# Designing an antibody Fv against ClpS

The target is the bacterial ATP-dependent Clp protease adapter protein ClpS.

Target sequence: MPDDTPTQRQEDDTEFESELPTVVAPKVALVFHDDPETPADFVLHLLERFCGQDETRAREIVRRLADKGQAVAGEFNQAVGRIKLGQVQEAARGKYPFRATLEPLD

Starting heavy (HC) and light (LC) chains, each numbered sequentially: VH: QVQLQESGPGLVKPSQTLSLTCTVSGYSITGANSWNWIRQHPGKGLEWIGYINSNGFTNYNPSLKSRVTISRDTSKNQFSLKLSSVTAADTAVYYCAREGSGSGYWGQGTLVTVSS VL: DVVMTQSPLSLPVTLGQPASISCRSSQSDLSSLLFGKPEWFQQRPGQSPRLLIYGVSNRASGVPDRFSGSGSGTDFTLKISRVEAEDVGVYYCYQQGFRLDTFGQGTKLEIK

Here is the predicted structure of the unmutated complex.
Amino acid sequence: MPDDTPTQRQEDDTEFESELPTVVAPKVALVFHDDPETPADFVLHLLERFCGQDETRAREIVRRLADKGQAVAGEFNQAVGRIKLGQVQEAARGKYPFRATLEPLD
Amino acid sequence: QVQLQESGPGLVKPSQTLSLTCTVSGYSITGANSWNWIRQHPGKGLEWIGYINSNGFTNYNPSLKSRVTISRDTSKNQFSLKLSSVTAADTAVYYCAREGSGSGYWGQGTLVTVSS
Amino acid sequence: DVVMTQSPLSLPVTLGQPASISCRSSQSDLSSLLFGKPEWFQQRPGQSPRLLIYGVSNRASGVPDRFSGSGSGTDFTLKISRVEAEDVGVYYCYQQGFRLDTFGQGTKLEIK
Repeated sequence: MPDDTPTQRQEDDTEFESELPTVVAPKVALVFHDDPETPADFVLHLLERFCGQDETRAREIVRRLADKGQAVAGEFNQAVGRIKLGQVQEAARGKYPFRATLEPLD
Repeated sequence: QVQLQESGPGLVKPSQTLSLTCTVSGYSITGANSWNWIRQHPGKGLEWIGYINSNGFTNYNPSLKSRVTISRDTSKNQFSLKLSSVTAADTAVYYCAREGSGSGYWGQGTLVTVSS
Repeated sequence: DVVMTQSPLSLPVTLGQPASISCRSSQSDLSSLLFGKPEWFQQRPGQSPRLLIYGVSNRASGVPDRFSGSGSGTDFTLKISRVEAEDVGVYYCYQQGFRLDTFGQGTKLEIK
């Protein structure tokens, strides 16, 4: 986890744990997959509500999804990625055949 | 395990800013959930105010949007509500809540009275 | 914007009798503006709200089987098969949406 500390990390009181917010844990890509039934605007809404994308970035991702058959919706640490996957799947459950997956990064 | 607790002044004067903080324990507010403010006027129903999500993006009830700011302090695992230019009509019990399954993750609520 | 409209707003019921609460959405449950399906919350006197039903008909953990939900499209119903004293409170339908989360007005259930 956190321990490639810069030797210059001399905080006034706490040393090792203050690094956690800035340490990038192993990341996964949340990947959306295209299908003929899920509306594009629903995908835009998922990207904005759950994946941290603003409208401009979300539209780009939707365009890429249509063009390439899949697109990265966001990059998250593994624990967060699993929760985001669950959220987008639940948002579509019983409504659309929407599909997303988590893919390792590095 | 997850607990939410509202704090802040219980009395606010008209035209001032109502300011509340929700302290979250047992879960990081930078996780995958949305962190909500909801209020309930005396004898009335629930009104969703808005949320801040795990990435720091906000959405607000259109009826309140011009007066609402929701923010977070990730170092303290807290998120906050500011409602500007309050009147007596803003008197309510204010709840913070985590969105998602197990919606029993609501704070106890705190009454804020707007009065001179 | 999505509006959730409940009826009745006040529901006096005799102990042991059934109760039924309706919720109508201004948008179909298949709308791209909505996430998931409607939920129901219970707020007992003096308490914070708690989830009763999610996904139209699934009971949340610890919710007795006398509570059931149904519906589709724009019309949803919460039923209590036999009202008990502990069921007194206000019931809200709820819908998560793209930029707006919406509660119904609430239905106050009382023992008459």

Every structure here is a computer model, and every binding outcome is predicted from those models rather than measured.

## Round 1

Q: What happens when LC D29V and LC G97Q enter the starting design?

A: Predicted binding is greatly reduced. The original residues form backbone hydrogen bonds, LC D29 with target K95 and LC G97 with target R49. The variant cannot be placed reliably on the target, so its contacts offer no explanation. The starting sequence remains the working design.

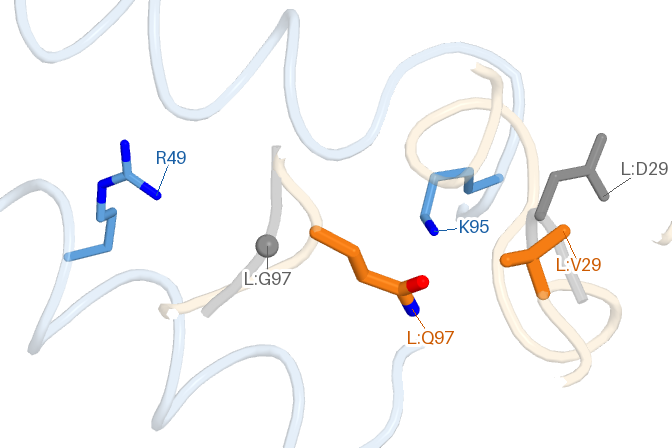
LC D29V and LC G97Q are overlaid on the earlier pose near target R49 and K95, with old side chains gray, new ones orange and target residues blue. These views use one predicted model apiece and draw its polar contacts as dashes; a bond that most other predictions lack is treated as absent in the text.

## Round 2

Q: How do LC S32R and LC F35G fare together?

A: The predicted effect is strongly negative, and both are dropped. LC S32 hydrogen-bonds to target D41 and H45, while LC F35 nestles among target F42, H45, L46, R49, F50 and A91. Removing that ring plausibly empties a largely hydrophobic site, but the variant's position is too uncertain to tell.

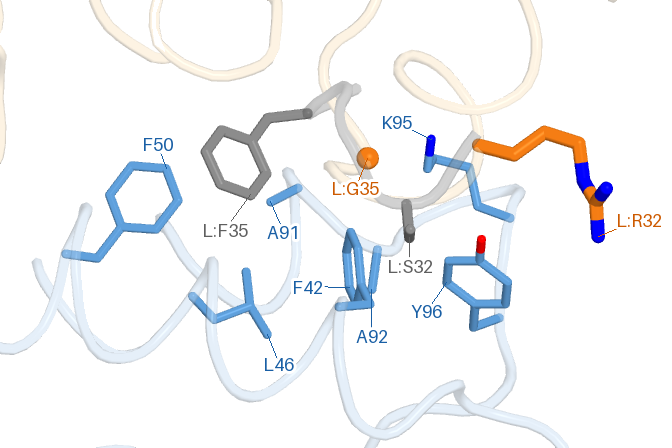
LC S32R and LC F35G are overlaid on the earlier pose near target F42, L46, F50 and K95.

## Round 3

Q: What do HC S28L and HC G31L do in the first heavy-chain loop?

A: Predicted binding is improved, and both join the working design. Neither original residue holds a steady contact. The binder shifts and HC L31 meets target V80, while HC L28 remains unengaged. The hydrophobic pairing may explain the gain, though neither mutation is tested alone.

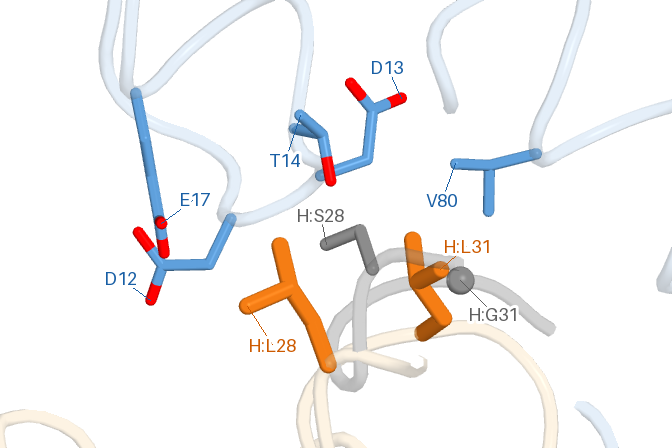
HC S28L and HC G31L are shown with target D12, D13, T14, E17 and V80.

## Round 4

Q: What follows from LC F98L in the third light-chain loop?

A: It is computed to be favorable and is kept. The phenylalanine rests against target H45, whereas the leucine reaches D41 and L44 as well. A smaller, branched side chain seems to fit this helix better, even though LC L34 loses its backbone hydrogen bond to target K95.

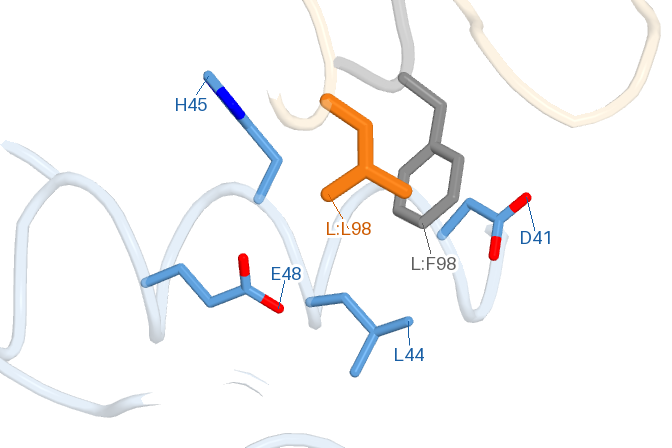
LC F98L is shown with target D41, L44, H45 and E48.

## Round 5

Q: What is the effect of pairing HC E99L with LC F35G?

A: Predicted binding is sharply reduced, so neither stays. HC E99 forms a salt bridge with target R49, and leucine makes no lasting contact in its place. LC F35 covers target D41, F42 and H45, but glycine only grazes K95. The hydrogen bond from HC N59 to target E48 also goes. Losing the charge, the ring or both could be responsible.

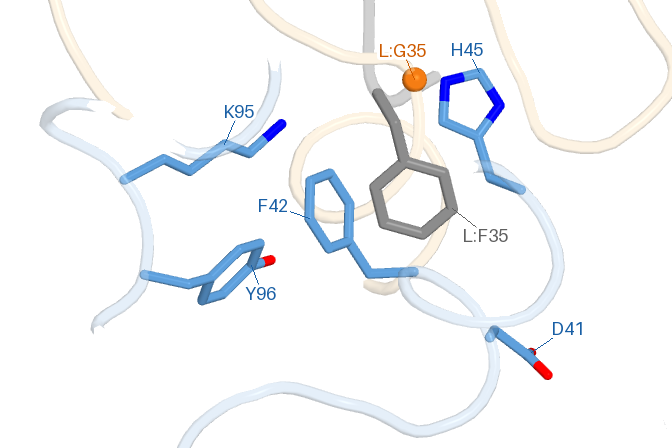
LC F35G is shown with target D41, F42, H45, K95 and Y96.

## Round 6

Q: Does HC F57Y make a difference in the second heavy-chain loop?

A: Predicted binding is essentially unchanged. Both rings lie against target Q53 and D54, and the added hydroxyl gains no hydrogen bond to the target. The working design retains phenylalanine.

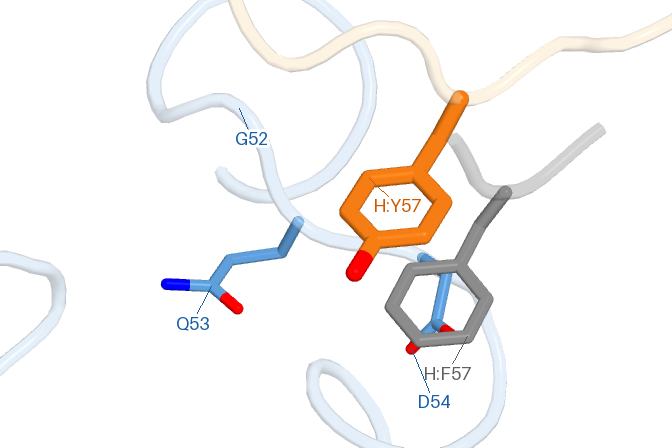
HC F57Y is shown with target G52, Q53 and D54.

## Round 7

Q: How does the design respond to HC A32L and HC S54D?

A: The predicted effect is negative, and the pair is discarded. HC A32 only brushes target I83, K84 and Q87, while leucine presses against V80, I83 and K84. At HC position 54, a hydrogen bond to target K84 becomes a salt bridge. The binder also shifts, and these seemingly attractive contacts do not explain the loss.

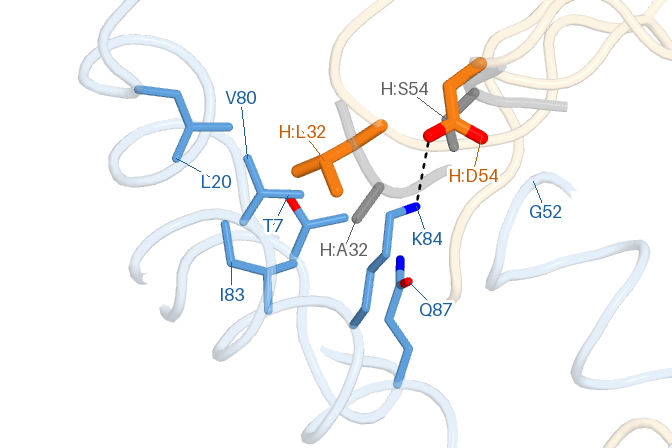
HC A32L and HC S54D are shown with target G52, V80, I83, K84 and Q87.

## Round 8

Q: What comes of LC L34F with LC K37N in the first light-chain loop?

A: Predicted binding is improved, and the working design takes both. LC L34 scarcely reaches target K95, but phenylalanine settles against D41, F42 and H45, the patch earlier covered by LC F35. LC N37 keeps the lysine's hydrogen bond to the backbone of target R93 while giving up its bonds to E90, including a salt bridge. HC S34 gains a hydrogen bond to the backbone of target R49. The new ring is a plausible contributor, though its share is not isolated.

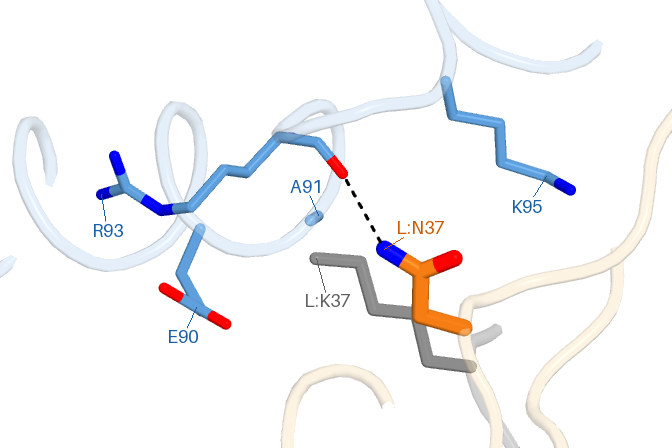
LC K37N is shown with target E90, A91, R93 and K95.

## Round 9

Q: Where do HC G102Y and LC Q96D take the design?

A: They are computed to be highly unfavorable and are set aside. HC Y102 touches and hydrogen-bonds to target E90, where glycine has no steady contact. LC D96 preserves the glutamine's hydrogen bond to target H45 but no longer lies against R49. The binder moves and the HC S34 bond breaks, so the new E90 contact may come at the expense of the fit around R49.

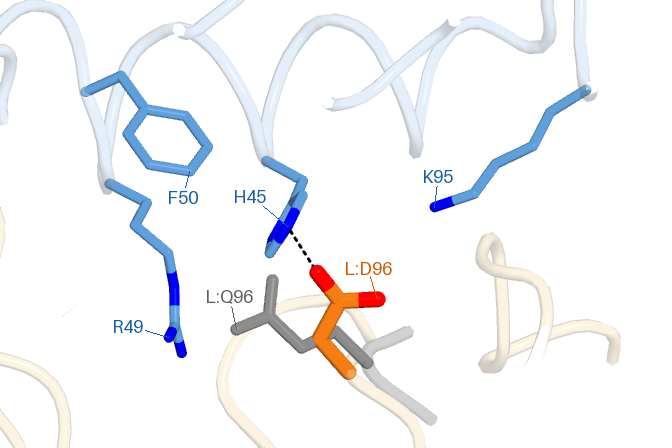
LC Q96D is shown with target H45, R49, F50 and K95.

## Round 10

Q: What does LC Q96A do by itself?

A: Predicted binding is reduced, and glutamine stays. Alanine cannot form its side-chain hydrogen bond to target H45 and only skims H45 and R49. The binder shifts and loses the HC S34 bond, suggesting that glutamine helps seat it on this helix.

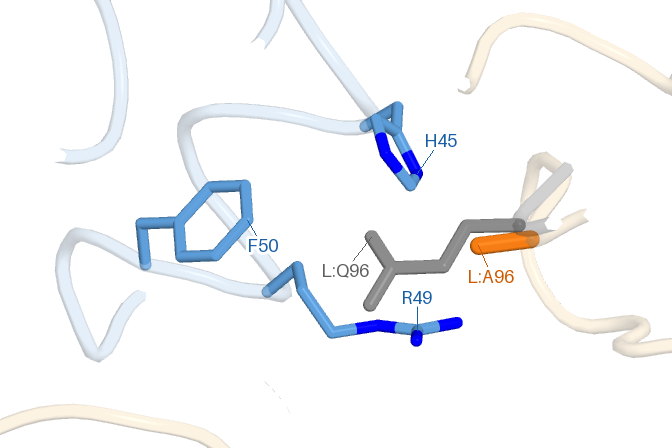
LC Q96A is shown with target H45, R49 and F50.

## Round 11

Q: What results from combining HC F57S and HC S101A?

A: The predicted effect is large and negative, so neither is adopted. HC S57 still touches target D54 but loses the ring's contact with Q53. HC A101 sits against target E90, which the serine only brushes, and the HC S34 bond disappears. This round alone cannot separate the mutations.

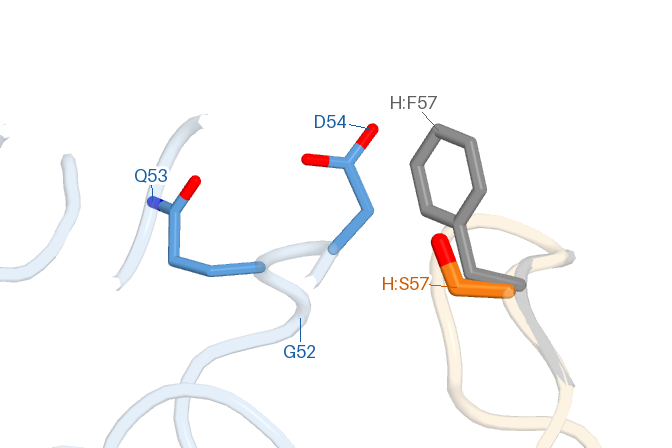
HC F57S is shown with target G52, Q53 and D54, with the old binder overlaid on the new pose.

## Round 12

Q: How does HC N53T play out in the second heavy-chain loop?

A: Predicted binding is greatly reduced, and asparagine stays. HC N53 hydrogen-bonds to the backbone of target E48 and Q53 and lies against G52, whereas threonine merely grazes E48. As the binder shifts, HC N59 loses its bond to target E48 and HC E99 its contact with R49. HC S34 still bonds to target R49, but no longer to its backbone. Threonine probably lacks the reach and amide geometry this turn requires.

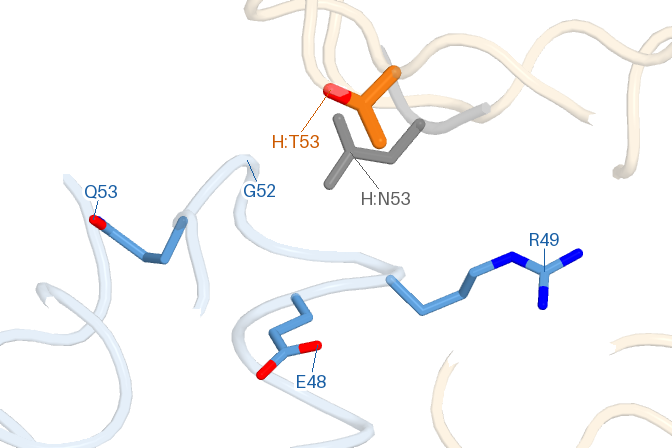
HC N53T is shown with target E48, R49, G52 and Q53.

## Round 13

Q: What does LC Q96E do beside target R49?

A: It is computed to be unfavorable and is not kept. Glutamate retains the glutamine's contacts with target H45 and R49 and adds a salt bridge to R49. Yet the binder shifts and the HC S34 bond is lost, as with alanine and aspartate here. The neutral amide may suit the overall arrangement better than a new charge pair does.

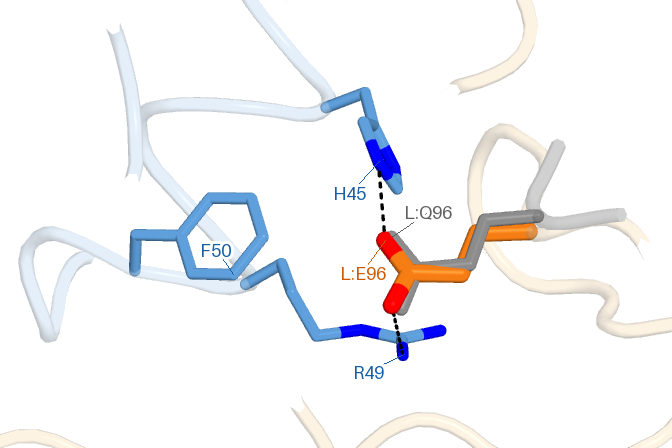
LC Q96E is shown with target H45, R49 and F50.

## Round 14

Q: What happens with HC F57S alone?

A: Predicted binding is again sharply reduced, and phenylalanine stays. The contact with target Q53 and the HC S34 bond both vanish, so the setback in round 11 does not require HC S101A. Since tyrosine is tolerated, this position appears to need a broad side chain spanning target Q53 and D54.

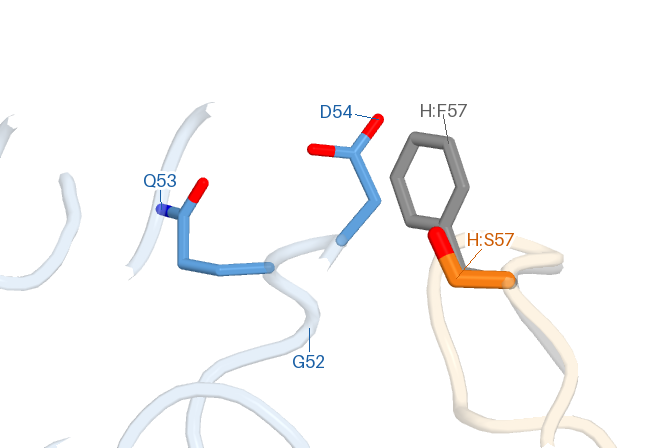
HC F57S is shown with target G52, Q53 and D54, with the old binder overlaid on the new pose.

## Round 15

Q: How do LC F35L and LC G97P affect the design?

A: The predicted effect is negative, and both are dropped. The backbone hydrogen bonds from LC F35 to target K95 and from LC G97 to target H45 disappear. Proline lacks a backbone NH and restricts a loop's shape, which may matter here. The shifted binder gains heavy-chain contacts with target I83, K84 and Q87 but loses others with H45, E48 and R49.

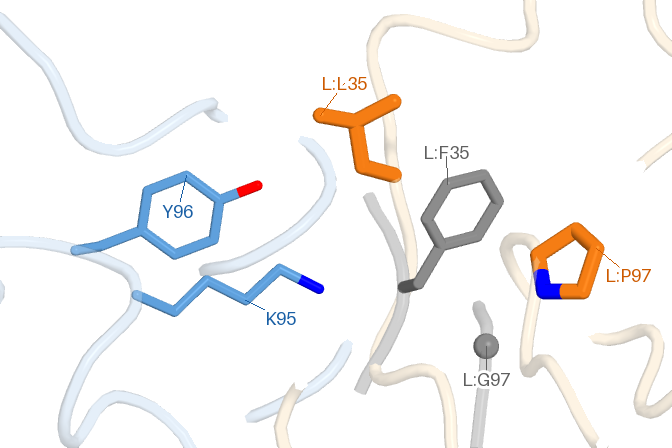
LC F35L and LC G97P are shown with target K95 and Y96.

## Round 16

Q: What is the outcome of HC N36W with HC S54Y?

A: The pair is computed to be strongly unfavorable and is left out. HC N36 lightly touches target R49, while tryptophan finds no steady contact. HC Y54 lies against target G52 and K84 but forfeits the serine's hydrogen bond to K84. The binder moves, and HC N53 trades its hold on target G52 and Q53 for a bond to the R49 backbone, which HC S34 releases. Added bulk may be disrupting this polar network.

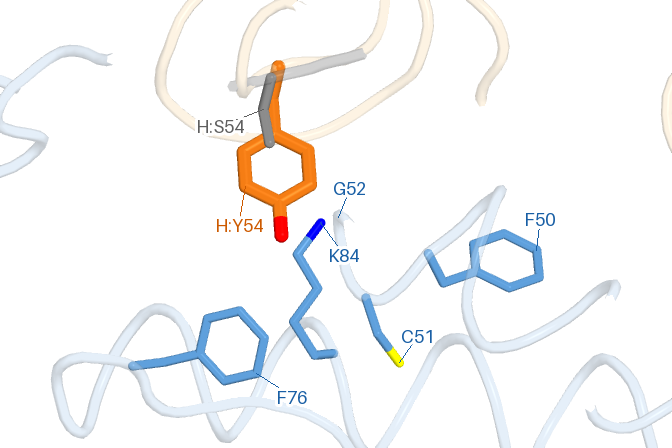
HC S54Y is shown with target F50, C51, G52, F76 and K84, with the old binder overlaid on the new pose.

## Round 17

Q: What do HC A32G and LC F34A do together?

A: Predicted binding is reduced, and the working design stands. HC G32 loses the alanine's contact with target I83 and only brushes K84 and Q87. LC A34 leaves target D41, F42 and H45, just reaching K95. HC S34 and HC E99 also lose contacts with target R49. Reduced nonpolar contact at either site could account for the result.

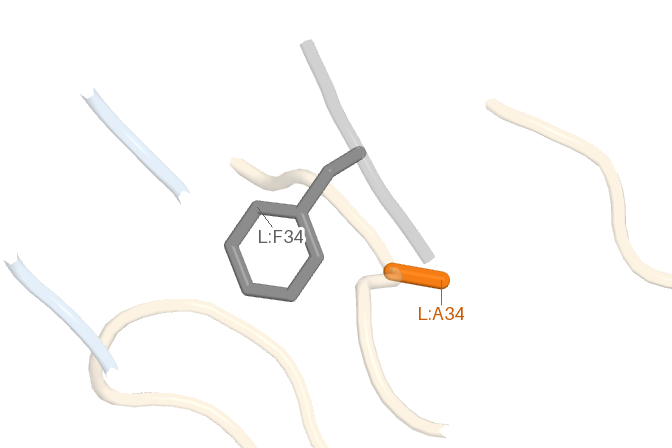
LC F34A is shown with the old binder overlaid on the new pose, and no target residue is close enough to be drawn.

## What this target wants from a binder

The best design is that of round 8, carrying HC S28L, HC G31L, LC L34F, LC K37N and LC F98L. Its interface is modelled with confidence, and its predicted binding is greatly improved over the start.

Final sequence: VH: QVQLQESGPGLVKPSQTLSLTCTVSGYLITLANSWNWIRQHPGKGLEWIGYINSNGFTNYNPSLKSRVTISRDTSKNQFSLKLSSVTAADTAVYYCAREGSGSGYWGQGTLVTVSS VL: DVVMTQSPLSLPVTLGQPASISCRSSQSDLSSLFFGNPEWFQQRPGQSPRLLIYGVSNRASGVPDRFSGSGSGTDFTLKISRVEAEDVGVYYCYQQGLRLDTFGQGTKLEIK

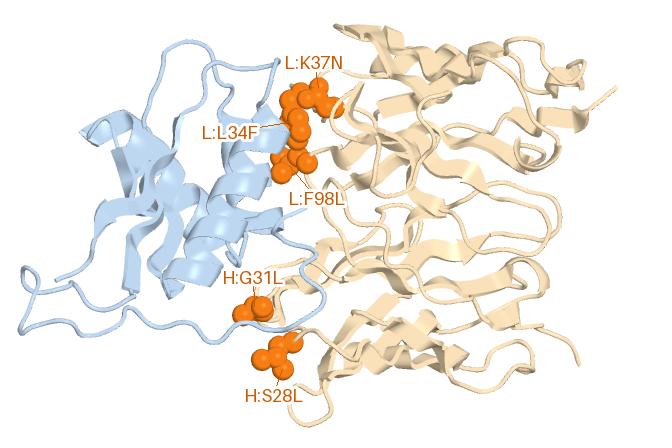
The final complex has the target in pale blue, the binder in pale orange and side chains that differ from the start as orange spheres.

The predictions favor hydrophobic cover over target D41, F42, L44 and H45, supplied by a ring at LC 34 and leucine at LC 98. They also favor designs with leucine at HC 31 against target V80 and alanine at HC 32 beside I83, although only LC F98L is shown to help by itself.

Around target H45 to D54, the models prefer glutamine at LC 96, asparagine at HC 53 and an aromatic ring at HC 57. The best design also keeps HC S54 bonded to target K84, along with salt bridges, untested by mutation, from LC D101 to target R49 and LC R99 to target E48 and E55.

The predictions argue against shrinking HC F57, replacing either of those amides, or adding an acid at LC 96. Combinations that alter LC F35, LC G97 or HC S54 also fare poorly. An extra salt bridge or a larger contact patch is not enough by itself, particularly when bonds around target H45, E48 and R49 are lost in exchange.